# Shaping a helical minibinder against ribosomal protein uS8

This site on uS8, a bacterial protein of the small ribosomal subunit, poses a problem of mixed chemistry. A small hydrophobic patch lies among charged side chains, with acids and bases sometimes side by side. A binder must cover the patch and satisfy the surrounding charges, where a group attracted to one residue may be repelled by its neighbour.

Target sequence: MSMDLIADMIAMINNAQEKYLEKIDTPSSKIKEEICKILKEEGYVASYKKIENYKQGLLRIYFEYGQNRERTITEIKRISKPGLRIYRTWDDLPKVYNRLGICIVSTSKGLMTDKDAKKKHLGGEIICKVW

Starting binder, 94 residues: QKETQEELLRRAKNLVKEYEKKPDPEDVEEARESLTEFMRGLRLKFQRKHPKLSGEEKRAFEKFIERELDEYDEVDEEVDKLEEELEELEEEEQ

Predicted complex (target, then binder):
């Protein structure tokens, strides 16, 4: 079985939301940092930072919850996987959760939301959906 | 003090206009922050109300959300353009 670092982080985030954790630590990587940047910009995570250690570093992700214990992330779903990659053209990108959610797309210009990819007329690999 | 959804969009629009008069990168950053907070609030409103609605009330609420998202998209496009301009200026200074 090949390692899927993105799926591992997604599982940790979903578990953290289920348990109302304040923060999590996951091994750092460039792709994970880029995903967290999008999640922060879209208002799904409170913040994140890289913490140096004697290895590749840790990516610490902080979560925020609503006054009535509302989750900021209802679910993140891994779409494209090793063994079954999923690609879409810019005008065929899926709408997520009545347009309130996002789709993270890996394009020739980097990771971006479905909205940004559509504006730039870039298709790509559908990494995950967030709502 | 918590701003309403209408106030958050209006604030973002005003910050774009202020930037056009007197460029200040902080205005673009604040406009983006207002848009992000607007989306967080809209998601929460949907999460709280949508499951409790049925029939015509549900359809009306979904149309309301669609109109809010359309207005958001217009302002977001303006802020995106300003963010791109700032990014290009930083690259040209290299």
């Amino acid at each position: 079985m090949s390692m899927d670092l993105i799926a591992d982080m997604i599982a940790m985030i979903n578990n953290a939301q289920e348990k109302y954790l304040e923060k999590i630590d996951t091994p750092s990587s460039k792709i994970k940092e880029e995903i967290c940047k999008i999640l922060k910009e879209e208002g799904y995570v409170a913040s994140y930072k890289k913490i140096e250690n004697y290895k590749q570093g840790l990516l610490r992700i902080y979560f925020e919850y609503g006054q009535n214990r509302e989750r900021t992330i209802t679910e993140i779903k891994r779409i494209s996987k090793p063994g079954l990659r999923i690609y879409r053209t810019w005008d065929d990108l899926p709408k997520v959760y009545n347009r309130l959610g996002i789709c993270i797309v890996s394009t020739s210009k980097g990771l971006m939301t479905d909205k940004d990819a559509k504006k730039k007329h870039l298709g790509g690999e559908i990494i995950c959906k967030v709502w | 003090q918590k701003e309403t959804q209408e106030e958050l969009l209006r604030r973002a629009k005003n910050l774009v206009k202020e930037y056009e008069k007197k460029p200040d990168p902080e205005d673009v950053e604040e406009a983006r922050e207002s848009l992000t907070e607007f989306m967080r609030g809209l998601r929460l409103k949907f999460q709280r109300k949508h499951p409790k609605l049925s029939g015509e009330e549900k359809r009306a609420f979904e149309k309301f959300i669609e109109r809010e998202l359309d207005e958001y998209d217009e302002v977001d496009e303006e802020v995106d353009k300003l963010e791109e301009e700032l990014e290009e200026l930083e690259e040209e200074e290299q």

The binder faces the target with its second and third helices. Each step edits the incumbent, meaning the best design so far, and is compared with it. All structures and binding effects described here are computed predictions, and none has been measured.

## The target's central loops

Step 1. What does R40S+L42I do to binder helix 2? R40 forms a salt bridge with target E64 and rests against target G43, while L42 lies on target L100.

Result: Predicted affinity is far lower, and the variant has no reliable bound position. Serine lacks arginine's reach and charge, and isoleucine branches closer to the backbone than leucine. Either change could be responsible.

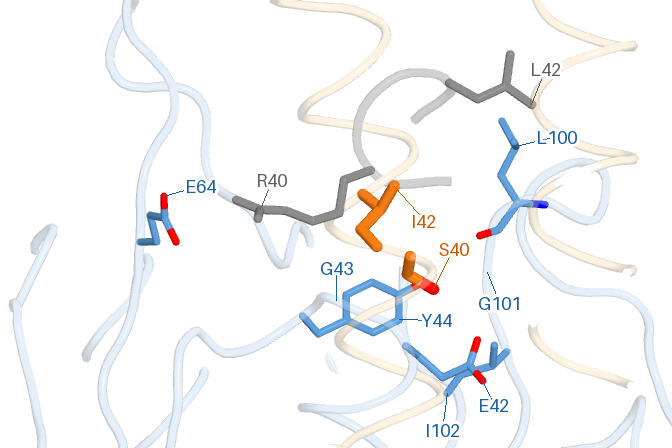
R40S+L42I overlaid on the earlier pose, with old side chains gray, new ones orange and target residues, including G43, E64 and L100, blue. The close-ups each come from a single predicted structure, whose polar contacts are dashed; a bond that most other predictions lack is treated as absent in the text.

Step 2. How does D73L fare on binder helix 3? The aspartate forms salt bridges with target R99 and K115.

Result: The predicted effect is strongly negative, and no dependable complex emerges. Leucine resembles aspartate in shape but is nonpolar, so it probably leaves these basic residues without a partner.

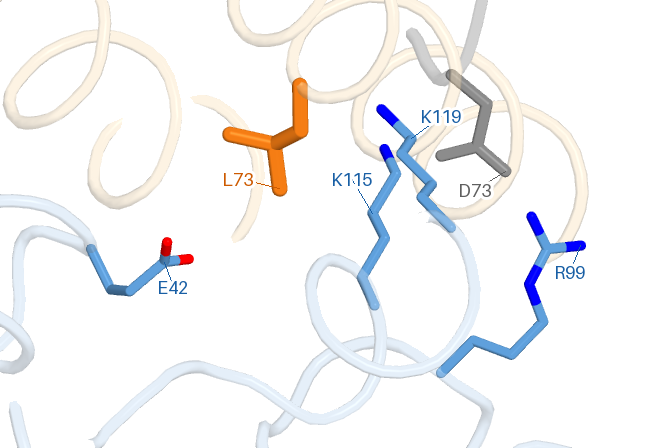
D73L overlaid on the earlier pose, near target E42, R99, K115 and K119.

Step 3. What happens with R40K alone? It exchanges one base for another where the binder meets target G43 and E64.

Result: The variant is expected to be a much weaker binder and cannot be placed with confidence. Positive charge alone seems insufficient here. Arginine's longer reach and flat, hydrogen-bonding guanidinium group may be what suits target E64. The starting design remains the incumbent.

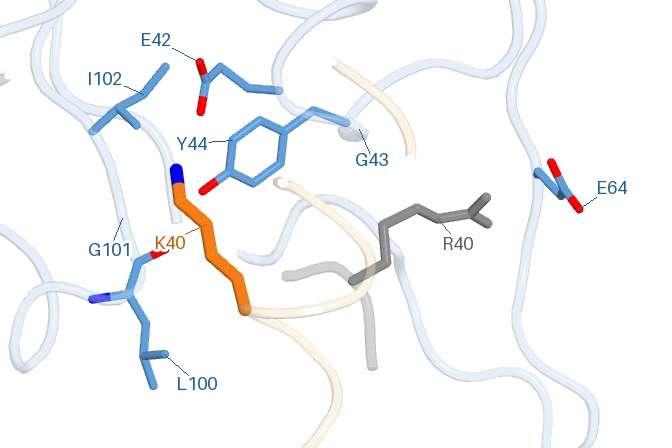
R40K overlaid on the earlier pose, with target G43, Y44 and E64 among the residues drawn.

## Along the target's basic flank

Step 4. What follows from E29K+E77D? E29, on binder helix 2, has no lasting target contact, and E77, on helix 3, only grazes target K119.

Result: The variant outperforms the start in silico, and both edits are carried forward. Binder D77 forms salt bridges with target K115 and K119, while binder D76 gives up its bridge to K119. Since K29 makes no steady contact, a better-placed carboxylate at 77 is the likelier explanation, although the edits are not tested separately.

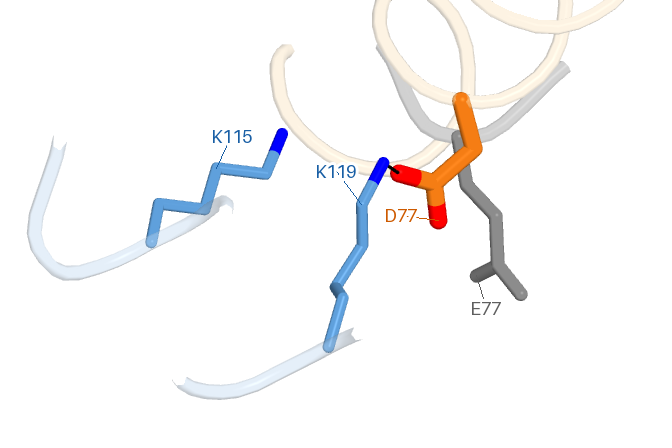
E77D beside target K115 and K119.

Step 5. How does the incumbent respond to P23G+D77E? P23 sits in a binder loop with no steady target contact, and D77 pairs with target K115 and K119.

Result: Predicted affinity is far lower, with no trustworthy pose. The longer acid may lose the lysine pairing, and glycine may loosen a loop that proline stiffens. The starting design docks with E77, so that reversal may not be the whole explanation.

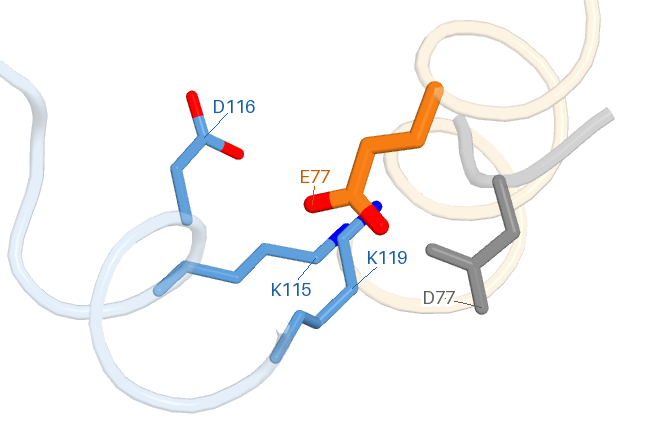
D77E overlaid on the earlier pose, near target K115, D116 and K119.

Step 6. What is the effect of I65V+D77Y on binder helix 3? I65 sits against target L100, and D77 bridges target K115 and K119.

Result: The predicted effect is negative. V65 still meets L100, but Y77 finds no stable partner. Binder D73 loses target K115, which now lies near binder D80 and the like-charged R32, and binder T36 loses its hydrogen bond to target E41. Disturbed charge pairing seems a likelier cause than the smaller valine.

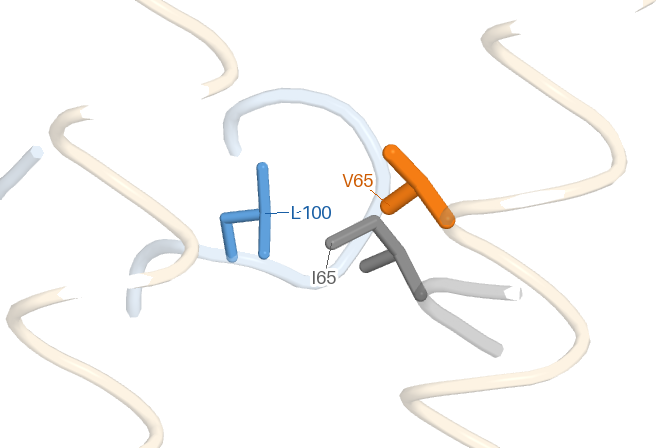
I65V against target L100.

Step 7. What comes of E66K+D76N, which replaces two acids on binder helix 3? In the incumbent, E66 only brushes target R99, while D76 forms a salt bridge with target K115.

Result: Predicted affinity is about the same, and the incumbent stays. K66 also just brushes R99, and N76 has no steady contact. Binder D77 loses its bridge to K115 and F46 loses target N98, while R40 gains a hydrogen bond to the backbone of target Y65. Neither replaced acid appears essential, though opposing effects could cancel.

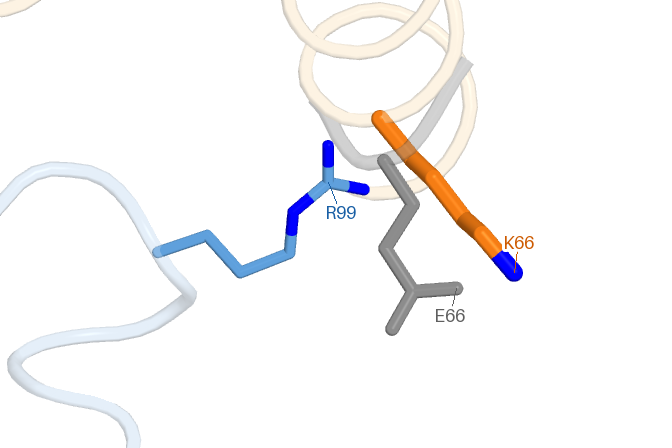
E66K near target R99.

## The interface centre and the binder's tail

Step 8. What does R43I+D77V do? On binder helix 2, R43 hydrogen-bonds to target Y44 and the backbones of E42 and L100, forms a salt bridge with E42, and lies against Y44 and L100. Binder D77 pairs with target K115 and K119.

Result: The variant underperforms by a wide margin in silico, and its placement is uncertain. Nonpolar side chains cannot reproduce these polar bonds. Losing the R43 network is a plausible cause, but its share cannot be separated from that of D77V.

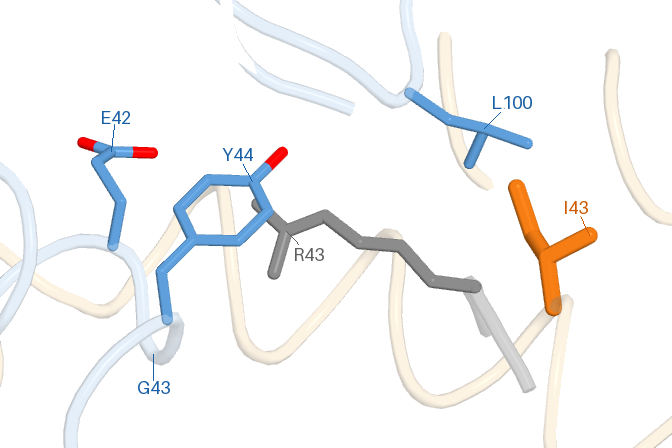
R43I overlaid on the earlier pose, among target E42, G43, Y44 and L100.

Step 9. How does E93Q fare? E93 lies at the far end of binder helix 3 and has no persistent target contact.

Result: The predicted effect is neutral, and the edit is not kept. Q93 does not engage the target either, which suggests that charge this far from the site matters little.

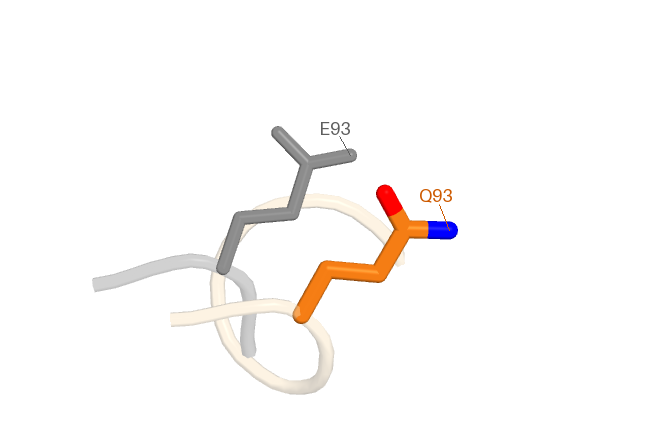
E93Q with the old binder overlaid on the new pose and no target residue close enough to draw.

## Binder helix 3 opposite target R99 and D116

Step 10. What happens with D76H? Binder D76 forms a salt bridge with target K115, whose next neighbour is the acidic D116.

Result: Predicted affinity is higher, and this variant becomes the incumbent. H76 lightly touches target D116, binder T36 gains packing against target E41, and binder D77 loses its bridge to K115. Histidine may suit the surroundings of D116 better than an acid does. Charge removal may not suffice, since asparagine brings no gain alongside E66K, and the contacts explain the improvement only in part.

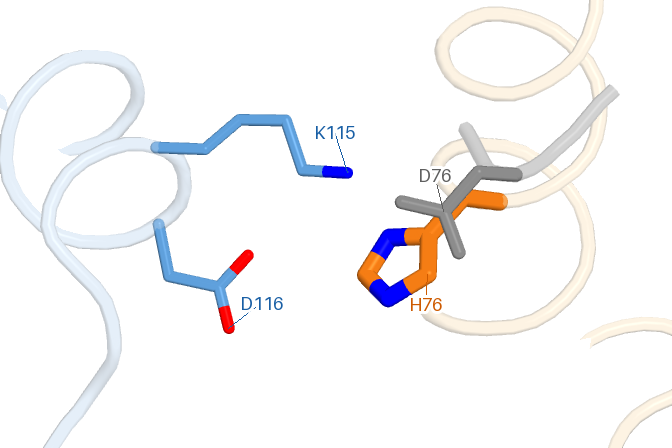
D76H beside target K115 and D116.

Step 11. What does E66N change? The binder's glutamate makes only glancing contact with target R99.

Result: The variant performs about as well as the incumbent in silico and is not adopted. N66 hydrogen-bonds to R99. With glutamate, lysine and asparagine all apparently tolerated, this position probably adds little to the hold that binder D70 and D73 have on that arginine.

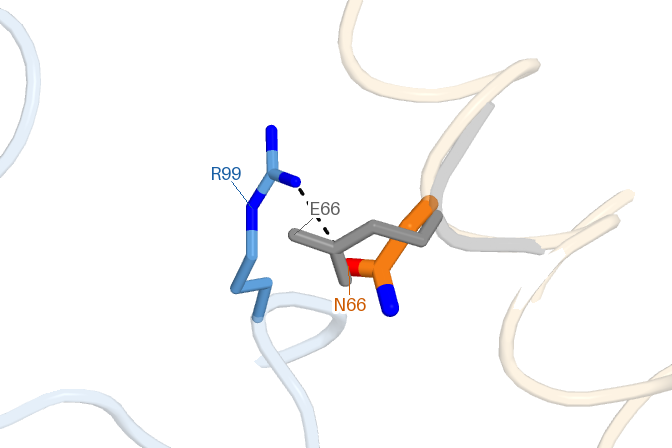
E66N beside target R99.

Step 12. How does E68M+D80S affect binder helix 3? E68 has no steady target contact. D80 forms a salt bridge with target K119 but also sits close to the like-charged target D116.

Result: The variant is expected to be a stronger binder, and both edits join the incumbent. Neither M68 nor S80 holds a target contact. However, binder H76 now hydrogen-bonds to D116, and binder D77 settles against K119, although it also comes near D116. Relief of repulsion at 80 may let this stretch fit better, but a contribution from M68 cannot be excluded.

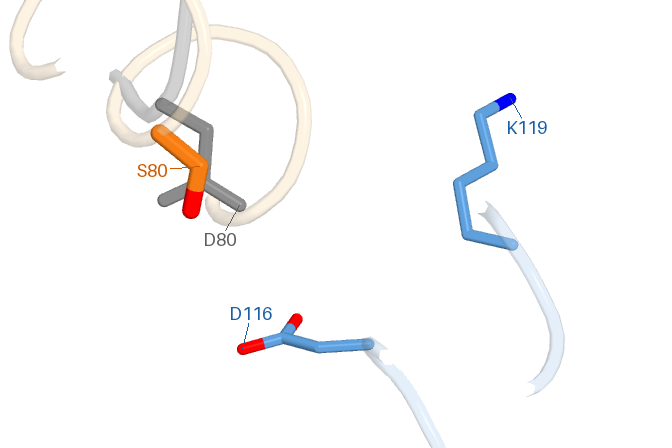
D80S near target D116 and K119.

Step 13. What follows from H76D+D77E, which restores the starting residues at both positions? H76 touches and hydrogen-bonds to target D116. D77, also near D116, lies against target K119 and forms a salt bridge with it.

Result: The predicted effect is strongly negative. D76 takes over the bridge to K119, E77 scarcely reaches that lysine, and binder T36 loses its packing against target E41. Histidine followed by aspartate probably matches the target's neighbouring acid and base better than two acids do.

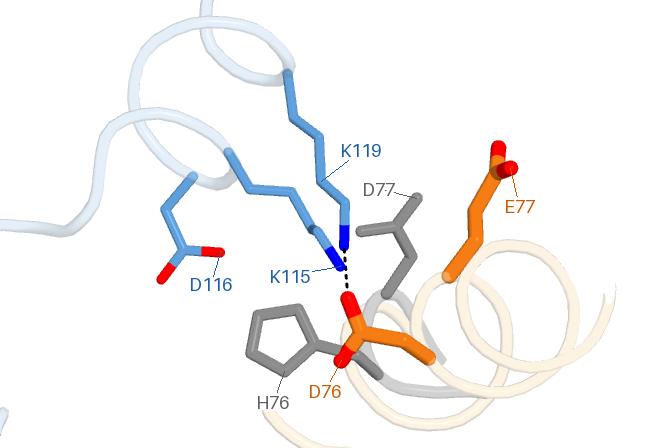
H76D+D77E facing target K115, D116 and K119.

## Both binder helices around target E41 and E42

Step 14. What is the effect of T36A+H50D on binder helix 2? T36 rests on target E41 and hydrogen-bonds to its backbone, while H50 has no regular target partner.

Result: Predicted affinity is essentially unchanged, so the incumbent stands. A36 keeps the packing without the hydrogen bond, D50 makes no steady contact, and binder R40 gains a bond to the backbone of target Y65. The threonine hydroxyl seems dispensable, or the new bond offsets its loss.

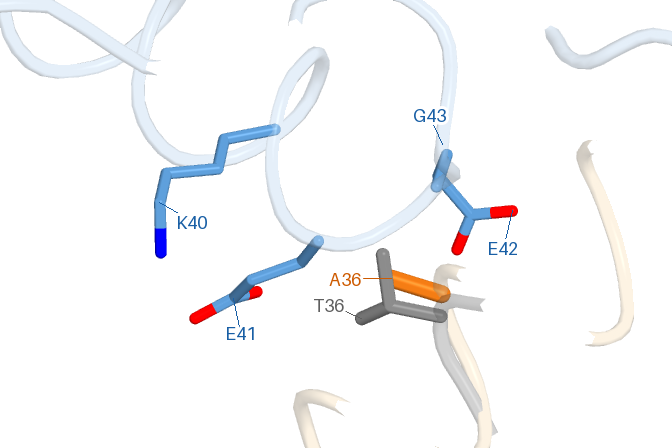
T36A beside target K40, E41, E42 and G43.

Step 15. How does K13R+D73E fare? K13, on binder helix 1, does not steadily touch the target. D73 forms salt bridges with target R99 and K115 and also lies against K115.

Result: The predicted effect is neutral, and neither edit is kept. R13 remains unengaged. E73 retains the R99 bridge and the K115 packing but loses the K115 bridge. Together with D73L, this suggests that an acid able to reach R99 matters more than its exact length.

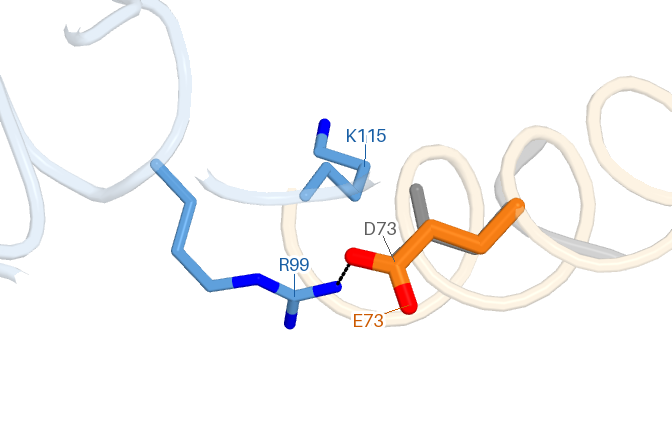
D73E with target R99 and K115.

Step 16. What does L42P+R43K do to binder helix 2? L42 covers target L100. R43 bonds to target E42, Y44 and the backbone of L100, and leans on Y44.

Result: The variant is expected to be a far weaker binder, with no credible docked arrangement. Proline tends to break helices, and lysine cannot reproduce arginine's spread of hydrogen bonds. Either could account for the loss.

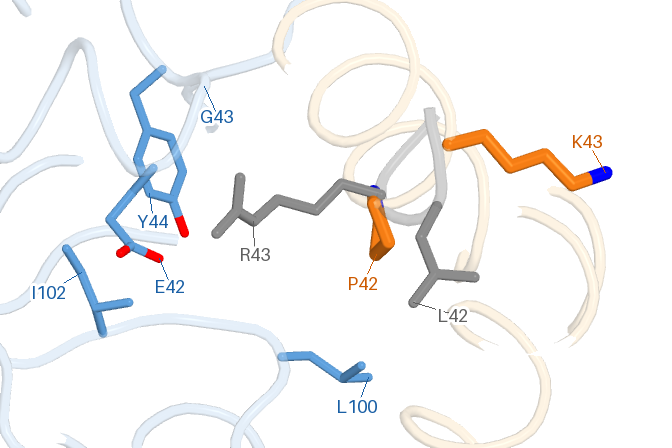
L42P+R43K near target E42, G43, Y44, L100 and I102.

## The acidic face of binder helix 3

Step 17. What happens with E84A? Binder E84 forms a salt bridge with target K120 at the rim of the site.

Result: The variant roughly matches the incumbent in silico and is not retained. A84 has no lasting target contact. The bridge probably contributes little, as is common for ion pairs exposed to water.

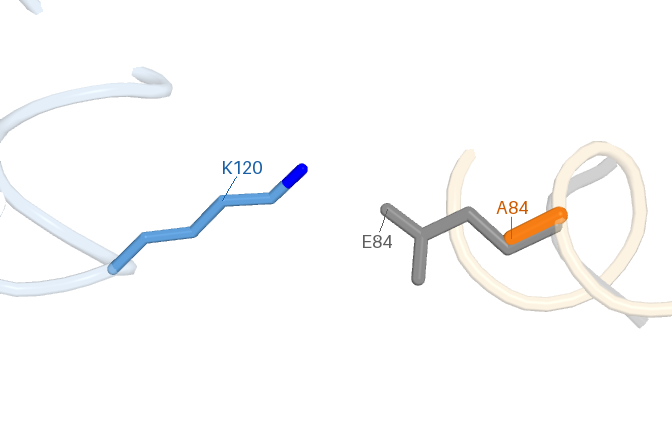
E84A near target K120.

Step 18. What comes of D70Q+Y72Q? Binder D70 forms a salt bridge with target R99, and Y72 just skims target E42 and K115.

Result: Predicted affinity is much lower, and no reliable pose is found. Neutralizing D70 may weaken the hold on R99, while removing the tyrosine ring could disturb the binder's own packing. This step cannot distinguish the two.

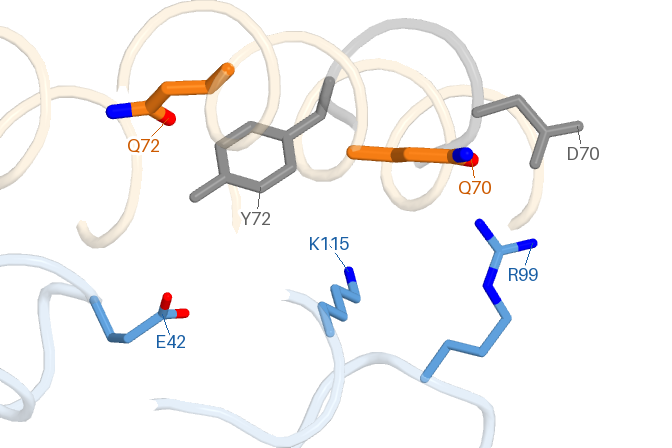
D70Q+Y72Q overlaid on the earlier pose, near target E42, R99 and K115.

## The whole interface

The best design overall is the incumbent from step 12, carrying E29K+E68M+D76H+E77D+D80S. Its predicted affinity is far higher than that of the start, and its interface is modelled with confidence.

Final sequence: QKETQEELLRRAKNLVKEYEKKPDPEDVKEARESLTEFMRGLRLKFQRKHPKLSGEEKRAFEKFIERMLDEYDEVHDEVSKLEEELEELEEEEQ

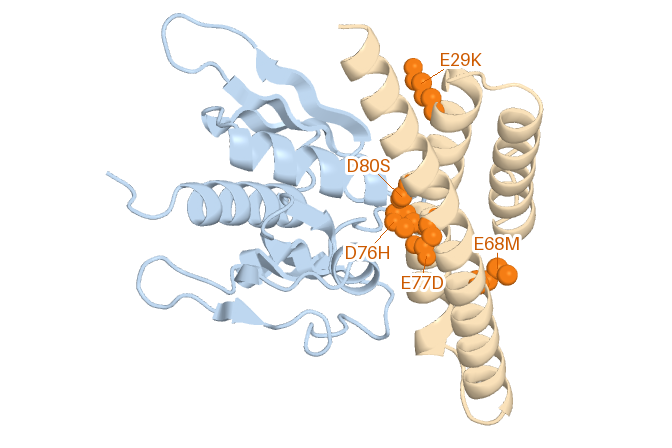
The final complex, with the target pale blue, the binder pale orange and side chains that differ from the start shown as orange spheres.

On binder helix 2, the predictions favor arginine at 40, facing target E64, where even lysine is a poor substitute. They also favor keeping R43 for its bonds to target E42, Y44 and L100, although it is only changed alongside other residues. Binder L42, F46, I65 and L69 supply the hydrophobic cover for target L100, a role inferred mainly from the modelled contacts.

On helix 3, the predictions favor acids facing target R99: aspartate or glutamate at 73, and probably aspartate at 70. Near target D116 and K119, they favor histidine at 76 and, on the evidence of paired edits, the short aspartate at 77 and a neutral serine at 80. Binder positions 13, 36, 50, 66, 84 and 93 appear tolerant of the edits tried.

The predictions argue against nonpolar replacements for the central charged residues and against crowding acids near target D116. Proline within helix 2 and glycine in place of binder P23 are also suspect. Overall, they favor a covered hydrophobic patch surrounded by charges placed to suit both their partners and those partners' neighbours.